Substitutions in a nanobody modelled against a Ferrimonas polyhydroxyalkanoic acid system protein

The target was a polyhydroxyalkanoic acid system protein from Ferrimonas, possibly a single domain of it: MTSIHIQRNHQMGHQGIRDLSERVASELAHRYQIRWRWQGNELRFKRAGASGLLLPETELITVQMKLGLVLMPMAKVIEIEIESQLDALLARQQV

The starting nanobody, numbered sequentially along its chain, was: EVQLVESGGGVVQPGGSLRLSCVASRIIDPDNVMAWYRQTPGNQRDWLATINHRDKGYYADSVKGRFTVSRDNAKNTVYLQMNSLRPEDTALYYCRDVWDGYWGQGTLVTVSS

Here is the predicted structure of the unmutated complex.
């Protein structure tokens, strides 16, 4: 089992980072056919062979995923993709 | 079912220090992200600090430089070292296991001026 861990500081405000979280989740849903929903203040996502969360805090966003056998070989690719998307969205929204 | 129990709260003077502990009732995955929050009556819970799987700490601006989060996985415990306490730090403090979604019941910190 392989885990992905990403943290980023931000200054987008609570609603801004929640909106960003939905954009990230929607891209993951489209590309990897992942289902997602809000569970309180955390966005949970799941498919066969993967589960994860996005936790938007006032000044931090945390992404954590756990990958099973089928998706383990793609862990680095998925991590890089999520990091790139987060960094692009965070840079754009902070301007 | 896992329970998180915060302890170490109490009454201190401004400028004082406290160390909070958060002990889990059973072993938590040491790769799990753990976080600290605080809450005052009538307000939303405020995020304070997060410690990641490599023991790197992240902090809200209001506590950066004063608070330090740390973890001892052998003791299944997360700590929050709070220095230079101010009356505004008076609150109920909670820890959280982010992956599993568990919360503690809180420990009260009162900074009395």
């Amino acid at each position: 089992m392989t885990s992905i861990h990403i943290q980023r500081n931000h200054q987008m405000g609570h609603q801004g980072i929640r909106d960003l979280s939905e954009r990230v989740a929607s891209e993951l849903a489209h590309r990897y056919q992942i289902r997602w929903r809000w569970q309180g203040n955390e966005l949970r996502f799941k498919r066969a062979g993967a589960s994860g969360l996005l936790l938007p805090e006032t000044e931090l966003i945390t992404v954590q995923m756990k990958l099973g056998l089928v998706l383990m070989p793609m862990a680095k690719v998925i991590e890089i993709e999520i990091e790139s998307q987060l960094d692009a969205l965070l840079a754009r929204q902070q301007v | 079912e896992v329970q998180l129990v915060e302890s170490g709260g109490g009454v201190v003077q401004p400028g004082g220090s406290l160390r909070l502990s958060c002990v889990a009732s059973r072993i938590i995955d040491p790769d799990n992200v753990m976080a600290w929050y605080r809450q005052t009556p009538g307000n939303q819970r405020d995020w304070l600090a997060t410690i990641n799987h490599r023991d790197k700490g992240y902090y809200a601006d209001s506590v950066k430089g004063r608070f330090t989060v740390s973890r001892d996985n052998a003791k299944n415990t997360v700590y929050l070292q709070m220095n230079s306490l101010r009356p505004e730090d008076t609150a109920l403090y909670y820890c959280r296991d982010v992956w599993d979604g568990y919360w503690g019941q809180g420990t009260l910190v009162t900074v009395s001026s």

All structures and effects on binding were computed by prediction, and none was measured.

1. With D31→N and W99→D in place, the binder was predicted to bind far more weakly than the starting baseline. In CDR3, W99 had rested against target S51, G52, L53, Q64, M65 and K66, while D31 in CDR1 only grazed target H5 and Q64. The mutant had no reliable pose. Replacing a broad ring with a small charged group was the likelier cause, though the substitutions were not separated.

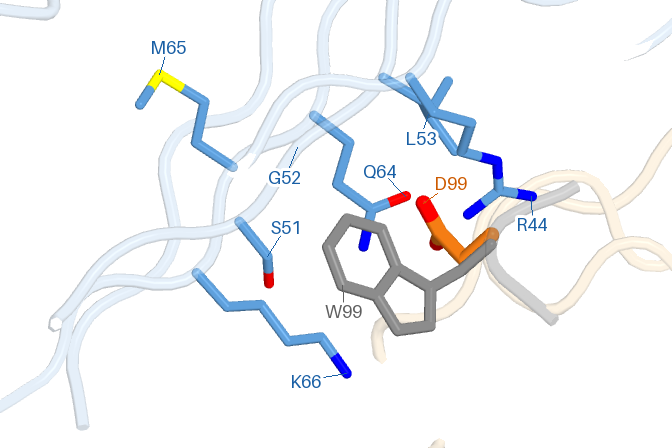
W99→D overlaid on the earlier pose near target R44, L53 and K66, with the old side chain gray, the new one orange and target residues blue. Dashes in these pictures mark polar contacts in a single prediction; the text follows the consensus of the predictions, so the two can differ.

2. Engineered into the baseline, W99→F greatly tightened predicted binding and was carried forward. The smaller ring gave up target S51 and M65 but kept G52, L53, Q64 and K66, along with the backbone hydrogen bond to R44. Binder D31 also gained hydrogen bonds to target S3 and H5, suggesting that the compact ring let CDR1 settle closer.

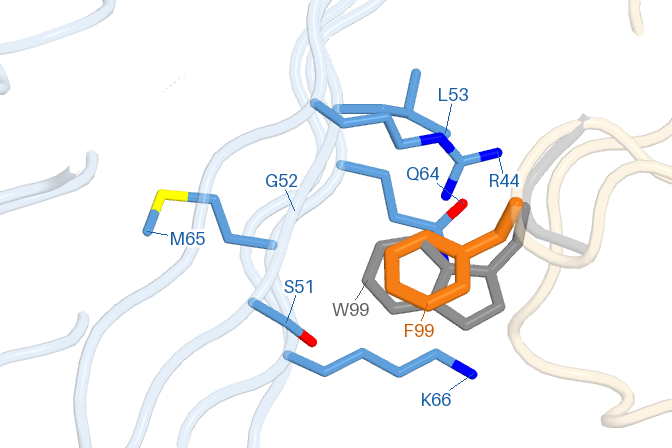
W99→F among target R44, G52, L53, Q64 and K66.

3. After D100→N, modelled binding fell below the baseline, which was retained. This CDR3 aspartate had no stable target contact, and the asparagine only brushed target R44. However, binder D31 lost its packing on target H5 and its hydrogen bonds to S3 and H5. Removing the charge may therefore have acted indirectly, by shifting the loops.

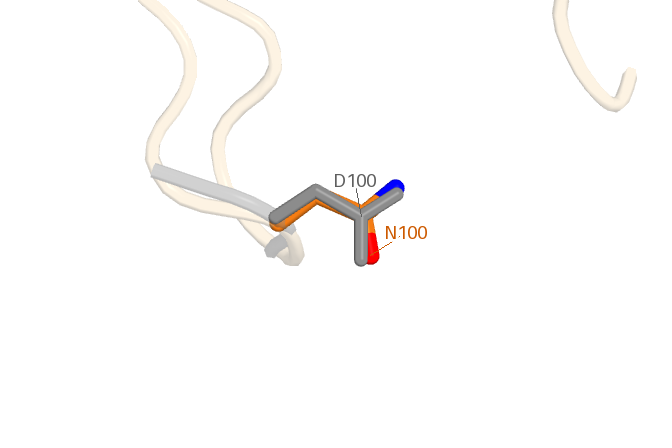
D100→N, with no target residue near enough to be shown.

4. Binding with Y58→G and R96→Y was predicted to worsen sharply, and the mutant could not be placed with confidence. In CDR2, Y58 had lain against target Q7 and L60, and in CDR3, R96 had formed a salt bridge with target E42. Glycine offers no side chain for packing and tyrosine no positive charge, so either could have been responsible.

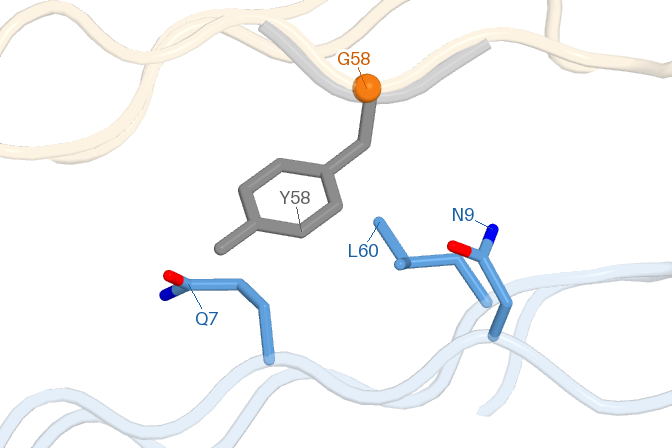
Y58→G overlaid on the earlier pose beside target Q7, N9 and L60.

5. The substitutions Y58→L and D100→E severely compromised predicted affinity, leaving no dependable pose. Leucine remained hydrophobic but lacked the flat ring that had covered target Q7 and L60. Glutamate preserved the charge at a position without steady contacts. Loss of the ring seemed the simpler explanation, although binder position 100 had already proved sensitive.

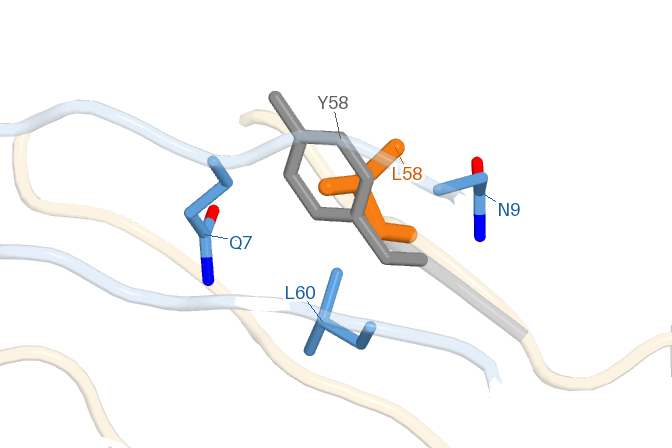
Y58→L beside target Q7, N9 and L60.

6. Relative to the baseline, the mutant carrying N32→G and F99→T was expected to bind far worse. Glycine removed the CDR1 amide that had hydrogen-bonded to target K66, and threonine was probably too short to replace the ring against target G52, L53, Q64 and K66. With no credible pose, their effects could not be distinguished.

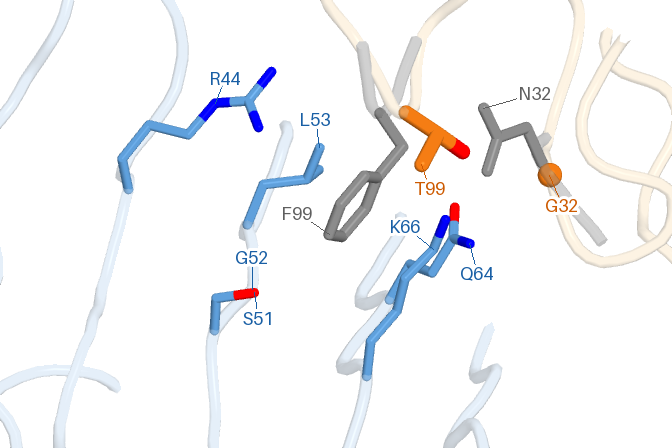
N32→G and F99→T overlaid on the earlier pose near target L53, Q64 and K66.

7. With N52→S and V98→Y in place, the binder was predicted to bind much less well and found no trustworthy pose. In CDR2, N52 had packed against and hydrogen-bonded to target Q7, which serine might not reach. In CDR3, V98 had touched target L53 and L55 while its backbone bonded to R44, and tyrosine may have been too bulky there.

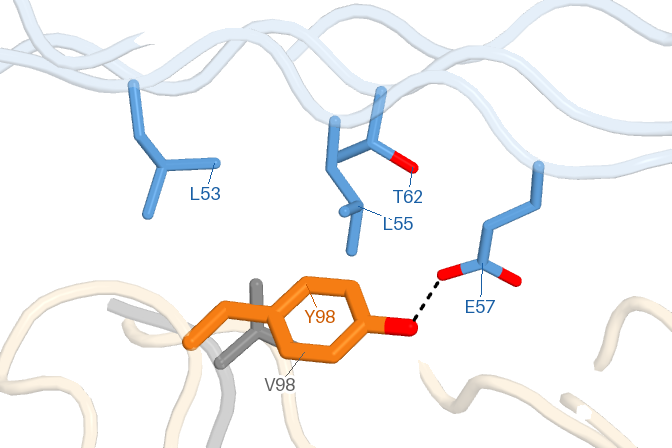
V98→Y near target L53, L55, E57 and T62.

8. Introduced together, D31→S and Y58→T greatly loosened modelled binding, and the pose became uncertain. D31 had hydrogen-bonded to target S3 and H5, and through its backbone to H5 and Q64. Serine shortened that side chain, while threonine offered less surface to target Q7 and L60. Every replacement of Y58 had fared badly, but always alongside another substitution.

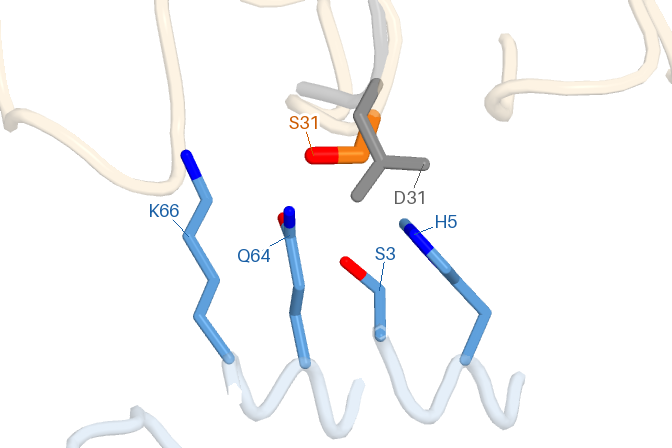
D31→S overlaid on the earlier pose near target S3, H5, Q64 and K66.

9. Following V98→Y and F99→A, computed binding dropped far below the baseline, with no convincing pose. Both positions had made backbone hydrogen bonds to target R44. The substitutions added bulk beside target L53 and L55 while stripping it from beside G52, Q64 and K66. A ring at binder position 98 apparently could not stand in for one at 99.

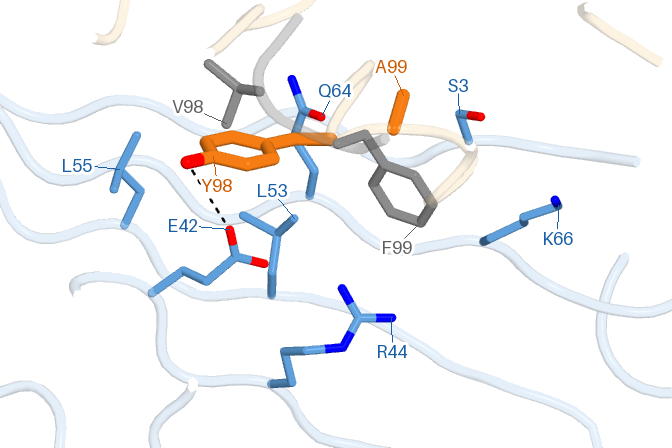
V98→Y and F99→A near target R44, L53, L55 and K66.

10. Binding with F99→Y was predicted to worsen greatly. Tyrosine retained the packing on target G52, L53, Q64 and K66 and the backbone bond to R44, and even added a hydrogen bond to S51. These contacts did not explain the decline. One possibility was that the new bond failed to repay the cost of drawing the hydroxyl out of water.

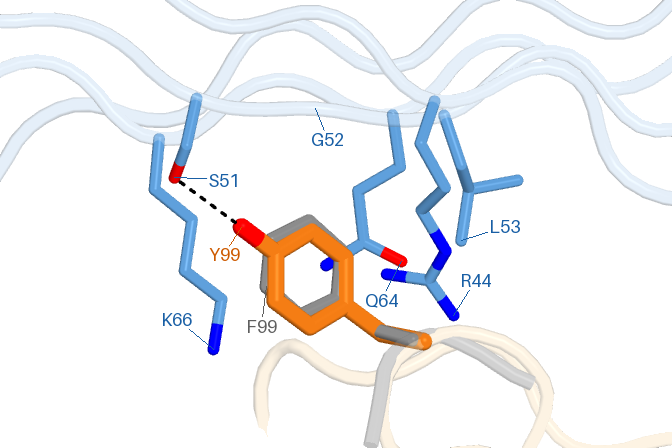
F99→Y among target R44, S51, G52, L53, Q64 and K66.

11. The pairing of Y59→Q with F99→T cut predicted affinity steeply and yielded no reliable pose. Y59 in CDR2 had made only glancing contact with target N9, whereas F99 had packed extensively. As in mutant 6, the missing ring at position 99 was the natural suspect, although threonine was never tested alone.

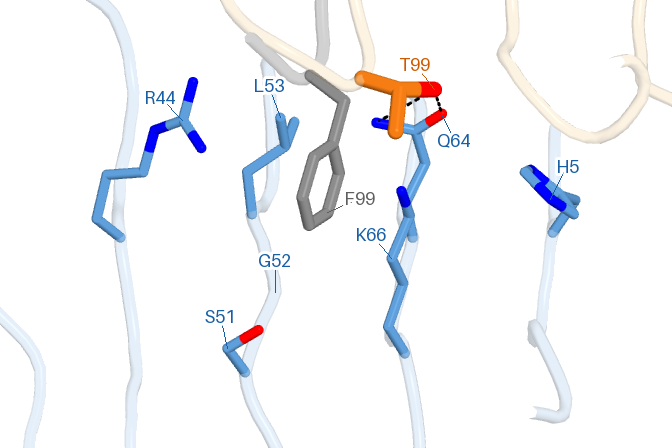
F99→T near target R44, L53, Q64 and K66.

12. Relative to the baseline, the mutant with V33→T and V98→L was predicted to bind better, and both were carried forward. In CDR1, V33 had packed on target T62, whereas threonine lightly touched H5, Q7, T62 and Q64, polar neighbours that may suit a hydroxyl. L98 kept target L55 and the backbone bond to R44 but left L53. Binder F99 gained target S51, binder H53 lost a hydrogen bond to target H5, and binder R96 approached the like-charged target R44. These mixed changes did not clearly explain the gain or assign it to either substitution.

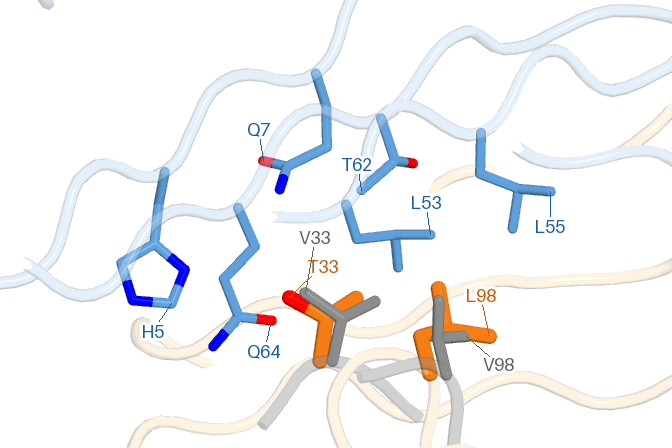
V33→T and V98→L near target H5, Q7, L55, T62 and Q64.

13. With R96→W and F99→S in place, the binder was expected to bind far worse than the new baseline, and no pose was dependable. Tryptophan could not reproduce the salt bridge to target E42. Serine offered little surface to target S51, G52, Q64, M65 and K66, where the ring had rested. Either loss might have sufficed.

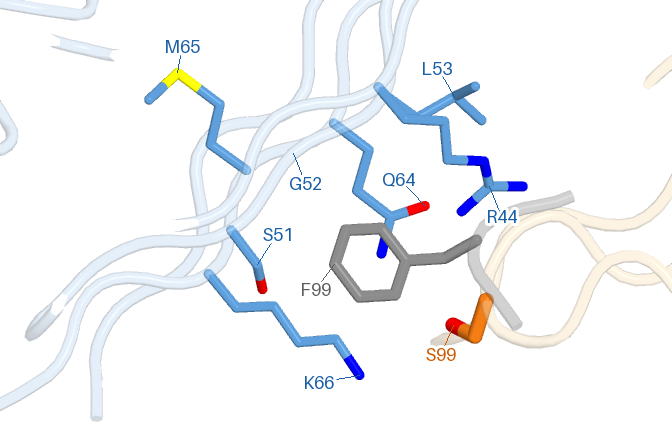
F99→S overlaid on the earlier pose near target S51, G52, Q64 and K66.

14. Engineered into the baseline alone, R96→H greatly weakened predicted binding. Histidine still hydrogen-bonded to target E42, but the salt bridge disappeared, as did the like-charge encounter with target R44. Because histidine is shorter and largely neutral, the result suggested that pairing a positive charge with E42 outweighed any repulsion from R44.

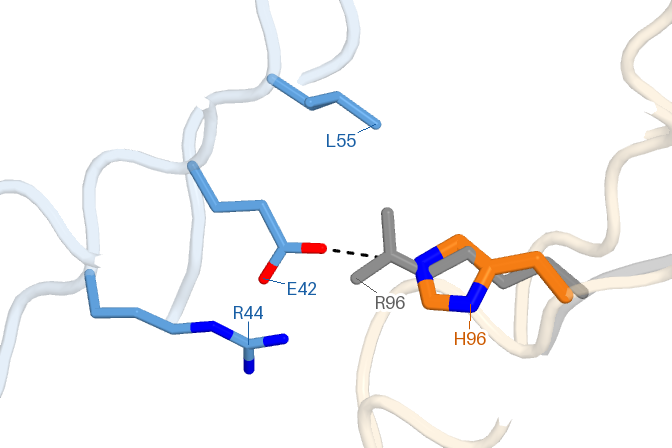
R96→H beside target E42, R44 and L55.

15. After N32→I and T50→L, modelled binding declined steeply. N32 had hydrogen-bonded to target Q64 and K66, whereas isoleucine made no lasting contact. In CDR2, L50 added target Q7 to the existing packing on L60, but binder N52 stopped packing on Q7. Binder D29 also lost its salt bridge to target K66, and D31 its backbone bond to target H5. The extra hydrophobic surface apparently could not compensate for this disrupted polar network.

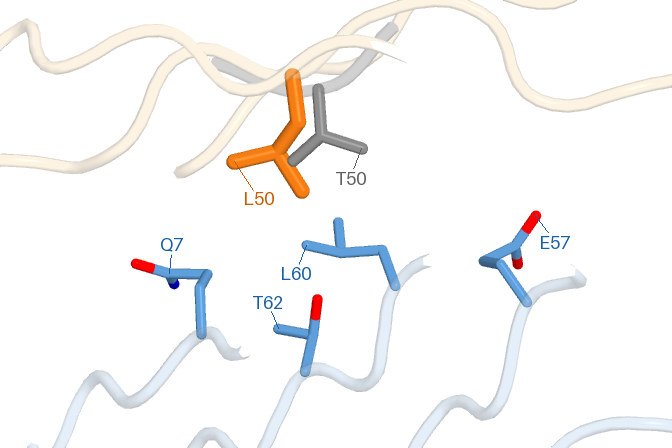
T50→L near target Q7, E57, L60 and T62.

16. Binding with D31→L and H53→G was predicted to improve, and both were kept. L31 traded side-chain hydrogen bonds to target S3 and H5 for packing on S3, while its backbone bonded to H5 and Q64. In CDR2, glycine largely gave up the histidine's contact with target H5. Binder N52 and R54 now packed there, perhaps using the vacated space, and R54 bonded to the backbone of target S3. Binder N32 lost its bond to target Q64, and R96 moved clear of target R44. Neither substitution could be credited alone.

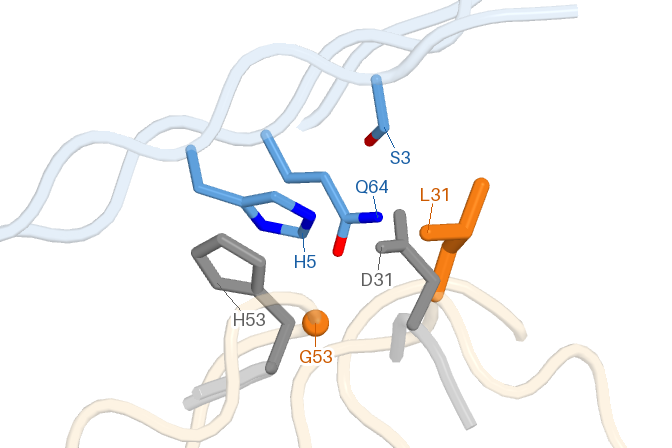
D31→L and H53→G beside target S3, H5 and Q64.

Mutant 16 was the best design overall, combining D31→L, V33→T, H53→G, V98→L and W99→F. It had a confidently modelled interface and was predicted to bind far better than the start.

Its sequence was: EVQLVESGGGVVQPGGSLRLSCVASRIIDPLNTMAWYRQTPGNQRDWLATINGRDKGYYADSVKGRFTVSRDNAKNTVYLQMNSLRPEDTALYYCRDLFDGYWGQGTLVTVSS

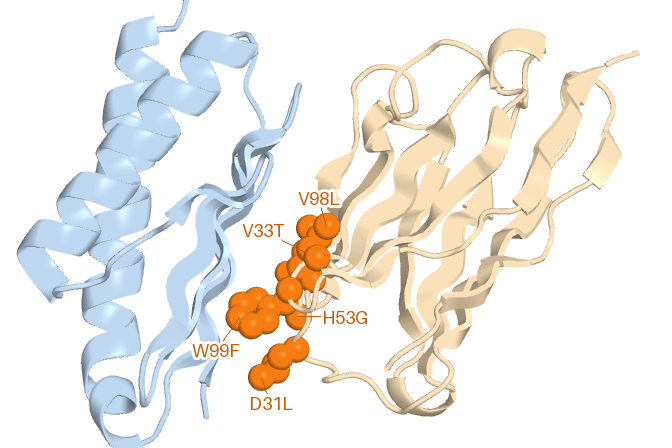
The final complex, with the target pale blue, the binder pale orange and side chains differing from the start shown as orange spheres.

On this largely strand-built target surface, the predictions most clearly favored phenylalanine at binder position 99, against target G52, L53, Q64 and K66, and arginine at 96, opposite target E42. They also favored an aliphatic residue at 98 against target L55, with the backbones of 98 and 99 bonded to target R44. Evidence from paired substitutions supported an aromatic ring at 58 over target Q7 and L60, and asparagines at 32 and 52 for target K66 and Q7. Leucine at 31 with glycine at 53 suited the region around target S3 and H5, and threonine at 33 bonded to target Q64 in the final model.

Further contacts came from binder residues that were never varied: D29 and R54 formed salt bridges with target K66 and E79, respectively, and framework Y37 and W47 covered target E57, E59 and L60 between them. The predictions disfavored tyrosine or tryptophan at 99, loss of charge at 96 or 100 and, less certainly, small residues at 99, tyrosine at 98 and hydrophobic replacements at 32 and 50 together. An added contact was not enough by itself, since mutants 10 and 15 each gained one and were predicted to bind far worse.